# Fitting an antibody to a basic, partly nonpolar surface

The site on this DUF6922 domain-containing protein poses a mixed chemical problem. Its helices and loops carry leucines and aromatic rings among many lysines and arginines, so a binder must cover nonpolar surface while leaving each charge a partner or access to water.

Target sequence: MLLLSIPKSTQKIFWSCKPSTLDSQKHKEYIVHQVLQHGDLEDYRWLKEQYSRQEIKDIFISKPRPTYQSQTFNFIKNFLLKISQSLPKERYVKSSL

Starting antibody Fv: VH: QVQLVQSGAEVKKPGASVKVSCKASGYTFDDPDNHWVRQAPGQGLEWMGWIDPNDGDTNFAQIFQGRVTLTRDTSISTAYMDLNRLKSDDTAVYYCARLEYDDTDDDDEEHEVWGAGTTVTVSS VL: DIQMTQSPSSLSASVGDRVTITCQASQDIFELLNWYQQQPGKAPKLLIYDAELLVTGVPSRFSGSGSGTDFTFTISSLQPEDIGTYYCQQLYGNMTFGGGTKLEIK

Numbering is sequential along each chain. Antibody residues are marked heavy or light, and all others belong to the target. Every structure and binding outcome here is predicted by computation rather than measured. Each trial modifies the parent, meaning the best design so far.

## Trial 1

The heavy chain takes D to Q at position 33 and T to L at position 58. Heavy D33 hydrogen-bonds to N74 and N78, while heavy T58 grazes Q71.

Predicted binding is essentially unchanged, and the parent stays. Heavy Q33 rests against F79, heavy L58 has no lasting contact, and light F30 gains L80. The added packing may just offset the lost hydrogen bonds.

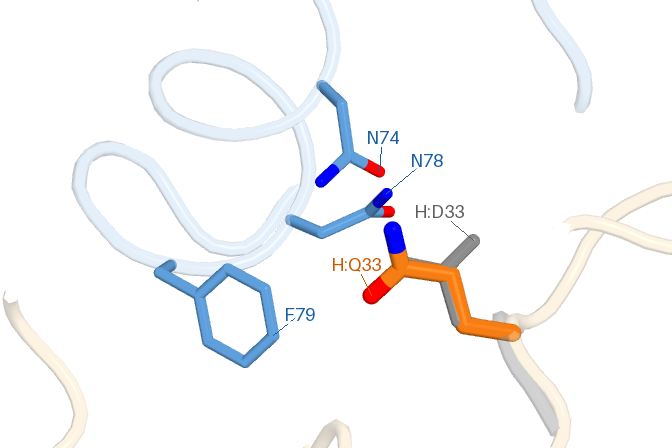
Heavy D to Q at position 33, with the old side chain gray, the new one orange, and target N74, N78 and F79 blue. Each close-up shows one of several predicted models, with close polar atoms joined by dashes; some don't hold up in repeat predictions, and the text doesn't count them.

## Trial 2

The replacements are E to V at heavy position 100 and M to W at light position 95. Both old residues touch F79, and the glutamate also meets N78.

Predicted affinity falls sharply, and the pair is dropped. No reliable pose emerges, so crowding of F79 by the large indole is only a possibility.

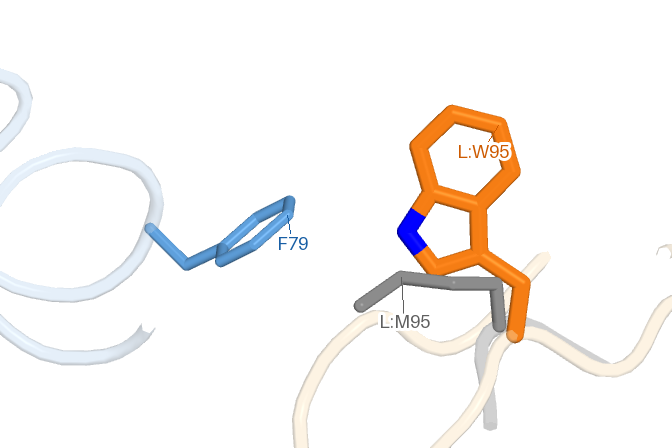
Light M to W at position 95, beside target F79.

## Trial 3

Next come T to V at heavy position 58, which skims Q71, and L to F at light position 91, which lies against F79.

The modelled interface deteriorates badly, and the parent stands. The pose is uncertain, but a rigid ring may not fit where leucine does.

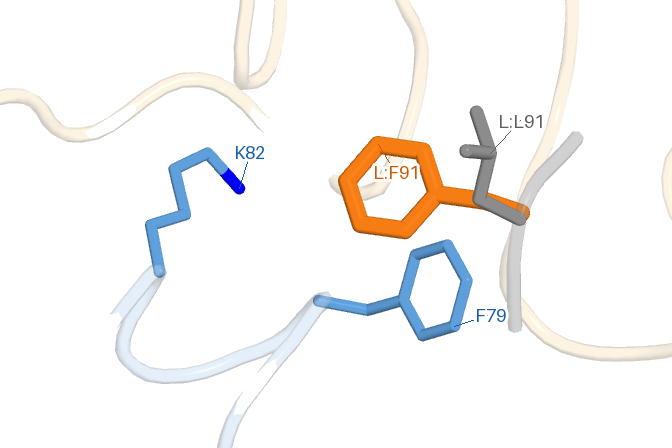
Light L to F at position 91, with target F79 and K82.

## Trial 4

The third heavy loop takes D to V at positions 102 and 108. Heavy D102 touches and hydrogen-bonds to S84, whereas heavy D108 has no regular partner.

Predicted affinity rises, and this becomes the parent. Heavy V102 leaves S84, but heavy D103 now bonds to it. Heavy V108 and Y101 lie against K82, the tyrosine also bonds to the N78 backbone, and heavy E100 loses F79. Shedding two charges may let this very acidic loop resettle around lysine's hydrocarbon stem.

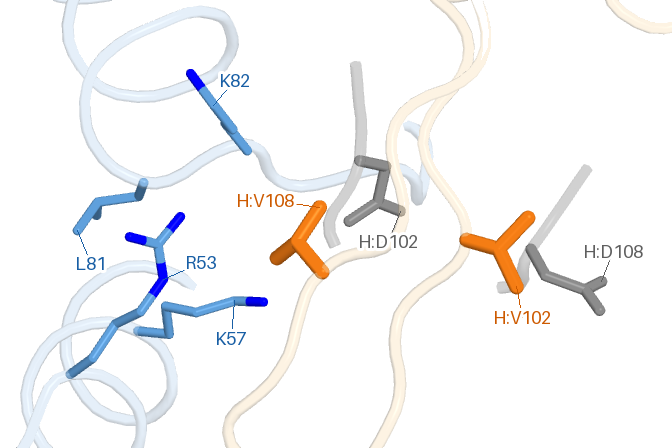
Heavy D to V at positions 102 and 108, with the old binder overlaid on the new pose, near target R53, K57, L81 and K82.

## Trial 5

Here D to V at heavy position 33 accompanies M to H at light position 95. The aspartate hydrogen-bonds to N74, and the methionine touches F79.

The modelled interface improves, and both replacements carry forward. Both new side chains contact F79, as does heavy W50. Heavy D57 takes up bonding to N74, while heavy D52 loses its salt bridge to K89. Better enclosure of the phenyl ring is the likely benefit, though neither replacement can be credited alone.

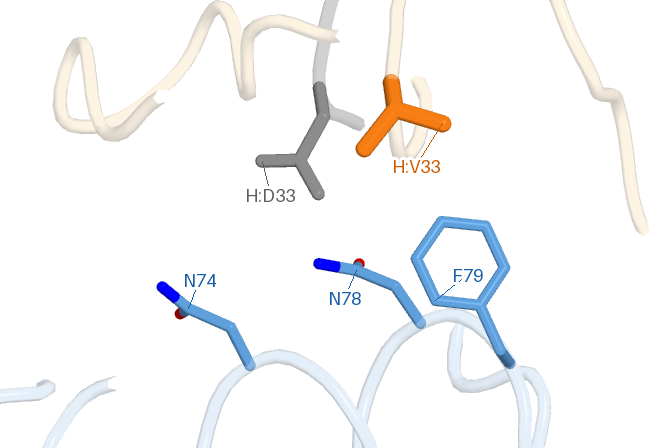
Heavy D to V at position 33, with target N74, N78 and F79.

## Trial 6

The light chain takes L to F at position 91 and H to L at position 95. Both old residues contact F79.

Predicted binding is greatly reduced, no dependable pose remains, and neither is kept. Light F91 has now fared badly with different partners, which casts suspicion on its bulk.

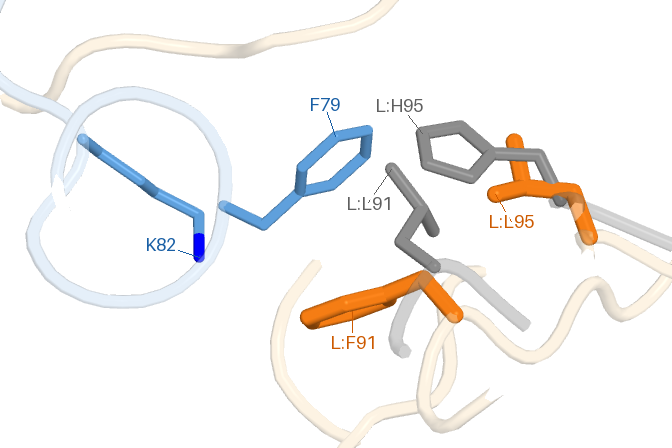
Light L to F at position 91 and H to L at position 95, near target F79 and K82.

## Trial 7

This trial combines N to Y at heavy position 54, which brushes S86, with L to F at light position 32, which sits against F75.

The pair is expected to reduce affinity severely and is discarded. Either larger ring could obstruct the fit, but the pose is too uncertain to tell.

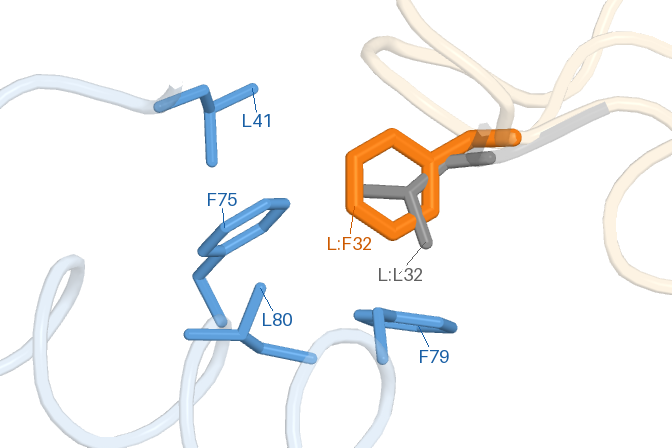
Light L to F at position 32, among target L41, F75, F79 and L80.

## Trial 8

The heavy chain takes Y to F at position 101 and E to V at position 110. The tyrosine bonds to the N78 backbone and touches K82 and S84; the glutamate forms a salt bridge with K82.

Predicted binding is improved, giving a new parent. Heavy F101 stays against K82 and bonds to S84 through backbone, while heavy V110 has no persistent contact. Heavy E100 gains S84, light F30 gains L80, and light E31 pairs with K48. The lost bridge may be dispensable because light D50 also pairs with K82.

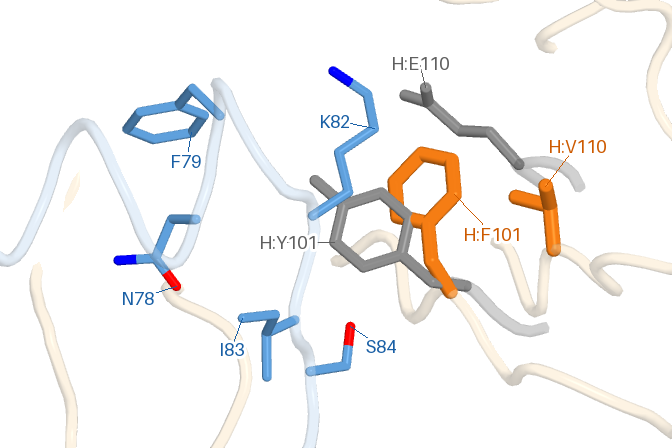
Heavy Y to F at position 101 and E to V at position 110, with target N78, F79, K82, I83 and S84.

## Trial 9

The replacements are P to R at heavy position 32, at the fringe of S84, and Y to R at light position 92, which covers L41 and F75.

Predicted affinity falls steeply, so the parent remains. Heavy R32 still only grazes S84, light R92 keeps L41 but loses F75, and light D50 no longer packs against K82. Lost aromatic cover and repulsion from the basic surface could both contribute.

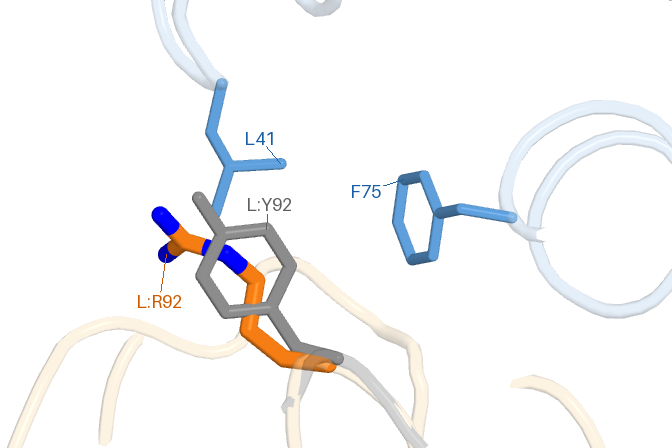
Light Y to R at position 92, beside target L41 and F75.

## Trial 10

Now P to R at heavy position 32, near S84, joins F to R at light position 30, whose ring touches L41, Y44, R45, K48 and L80.

The modelled interface deteriorates severely, with no trustworthy pose, and the pair is dropped. Arginine beside R45 and K48 plausibly trades broad packing for repulsion.

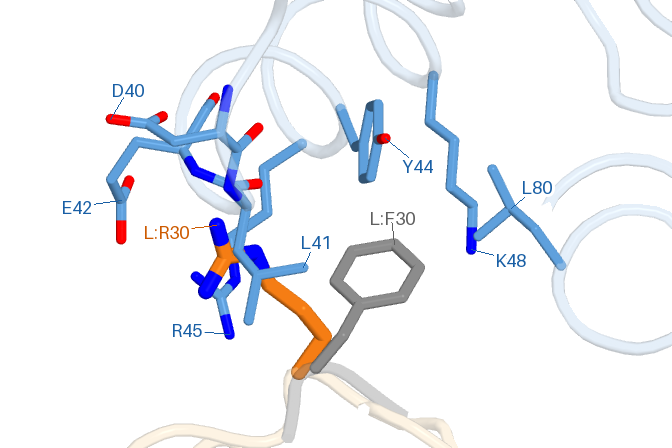
Light F to R at position 30, overlaid on the parent's pose near target L41, Y44, R45, K48 and L80.

## Trial 11

The heavy chain takes L to Q at position 99, which skims S84, and D to G at position 105, which has no stable contact.

Predicted affinity holds about level, and the parent is retained. Heavy Q99 grazes N78, heavy G105 stays free, and gains elsewhere come with losses. Both positions seem peripheral.

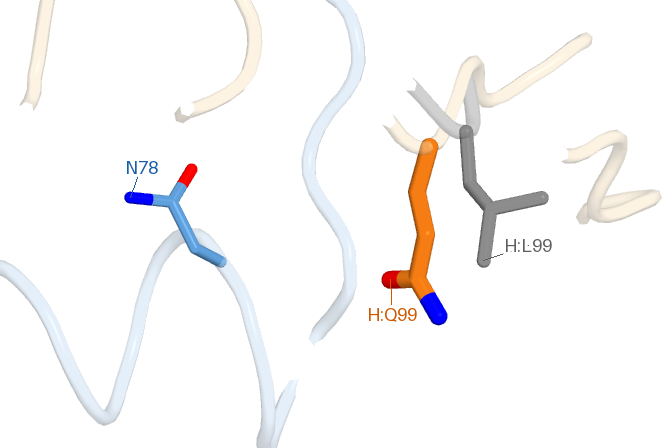
Heavy L to Q at position 99, near target N78.

## Trial 12

The light chain takes D to S at position 28 and Y to R at framework position 49. The aspartate touches L41 and pairs with R45, though it lies near acidic E42. The tyrosine leans on K82.

Predicted binding is much reduced, and neither is kept. The pose is unresolved, but losing a salt bridge and setting arginine beside lysine are both plausible costs.

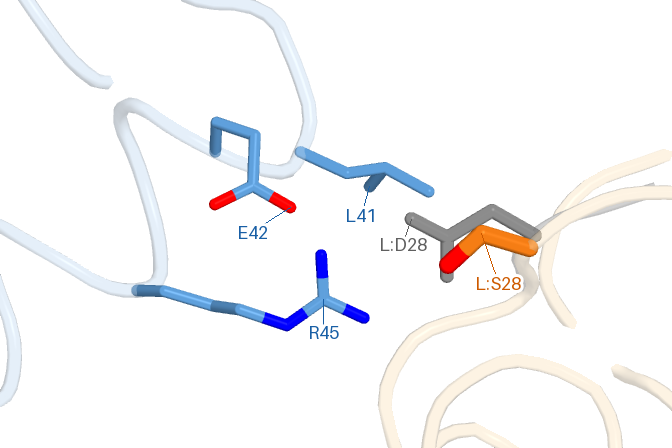
Light D to S at position 28, overlaid on the parent's pose beside target L41, E42 and R45.

## Trial 13

The first light loop takes F to E at position 30 and L to V at position 32. The ring spans L41, Y44, R45, K48 and L80, and the leucine meets F75 and L80.

Predicted affinity falls far below the parent's, and the variant is set aside without a credible pose. A complementary charge and a shorter branch apparently cannot replace this nonpolar cover.

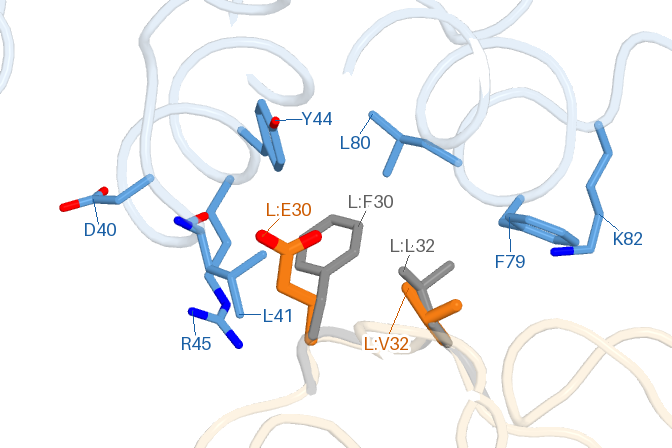
Light F to E at position 30 and L to V at position 32, overlaid on the parent's pose near target L41, Y44, R45, F79 and L80.

## Trial 14

The light chain takes D to S at position 28, the partner of R45, and D to E at position 50, which bridges R53 and K82.

Together they are expected to reduce affinity greatly, and the parent stays. No clear pose forms. Glutamate preserves charge, so its extra length or the missing light D28 may be responsible.

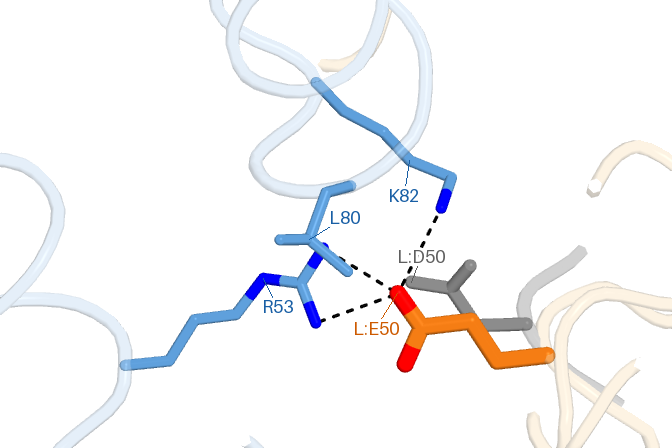
Light D to E at position 50, with target R53, L80 and K82.

## Trial 15

Here F to L at heavy position 101, which engages K82 and S84, accompanies D to S at light position 50, which pairs with R53 and K82.

The modelled interface deteriorates drastically, and both are dropped. Serine cannot balance the two cations, a likely cost, although no reliable pose confirms it.

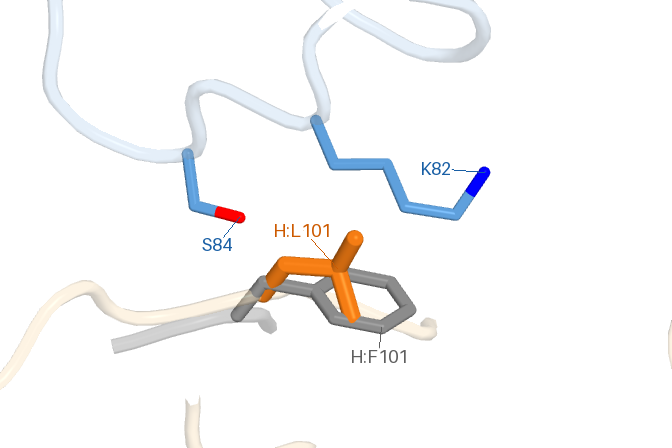
Heavy F to L at position 101, overlaid on the parent's pose beside target K82 and S84.

## Trial 16

The light chain takes D to A at position 28, which contacts L41 and R45, and I to Q at position 29, which brushes L41.

Predicted binding is reduced, and the parent stands. The pose shifts, both new residues merely graze L41, and the R45 salt bridge disappears. Light F30, D50 and Y92 lose packing against R45, K82 and L41 respectively, suggesting that the original pair helps seat the light chain.

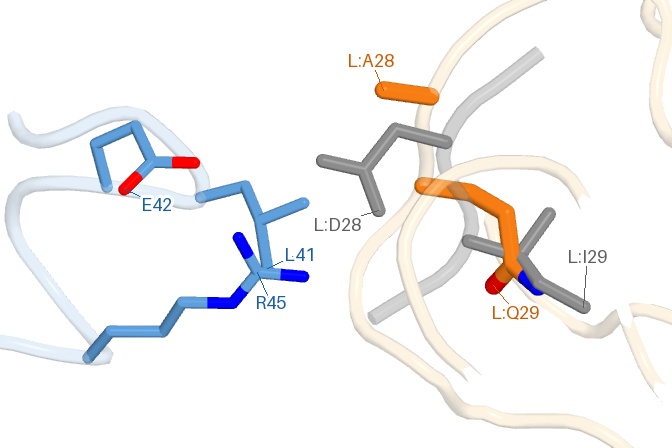
Light D to A at position 28 and I to Q at position 29, with target L41, E42 and R45.

## Trial 17

The light chain takes D to E at position 28 and E to T at position 31. The old acids pair with R45 and K48 respectively.

Predicted affinity falls sharply, leaving no convincing pose, and neither is kept. Threonine removes a countercharge for K48, and the longer glutamate may fit poorly near E42.

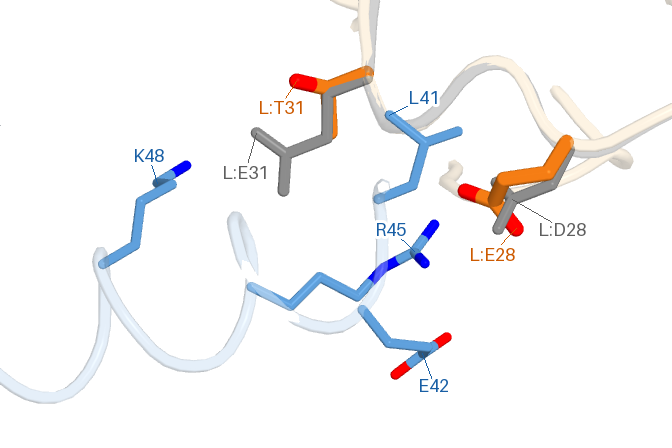
Light D to E at position 28 and E to T at position 31, overlaid on the parent's pose near target L41, E42, R45 and K48.

## What the target wants

The best design comes from trial 8 and carries heavy V33, F101, V102, V108 and V110, plus light H95. Its predicted binding is greatly improved over the start, with moderate confidence in the modelled interface.

Final sequences: VH: QVQLVQSGAEVKKPGASVKVSCKASGYTFDDPVNHWVRQAPGQGLEWMGWIDPNDGDTNFAQIFQGRVTLTRDTSISTAYMDLNRLKSDDTAVYYCARLEFVDTDDDVEVHEVWGAGTTVTVSS VL: DIQMTQSPSSLSASVGDRVTITCQASQDIFELLNWYQQQPGKAPKLLIYDAELLVTGVPSRFSGSGSGTDFTFTISSLQPEDIGTYYCQQLYGNHTFGGGTKLEIK

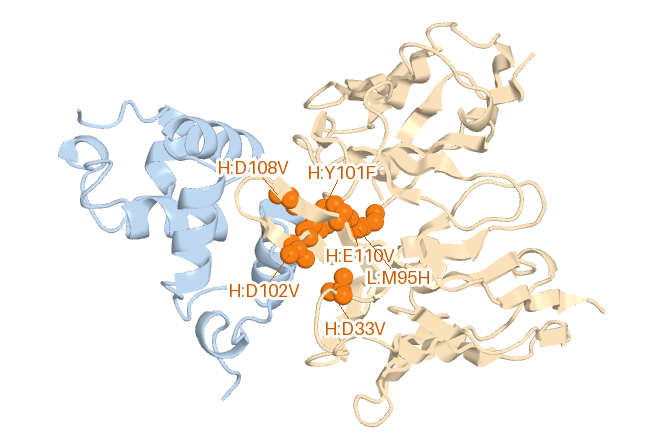
The final complex, with the target pale blue, the binder pale orange and side chains that differ from the start as orange spheres.

The predictions favor nonpolar cover bordered by well-placed acids. Aromatic light F30 and Y92, with aliphatic light L32, cover the L41, F75 and L80 patch. Compact heavy V33 and the rings of heavy H35, heavy W50 and light H95 surround F79, while heavy F101 and light Y49 lie against K82. Light D28, E31 and D50 answer R45, K48, R53 and K82. Heavy D31 pairs with K77, heavy D103 with K57, and heavy D55 and D57 with K89.

Acid is not needed everywhere, since the favored design has valine at heavy positions 102, 108 and 110. The predictions disfavor designs that add arginine facing this site, enlarge light L32 or L91, put tryptophan at light position 95, or replace light D28, F30 or D50. Because every trial pairs two replacements, these single-position preferences remain inferences.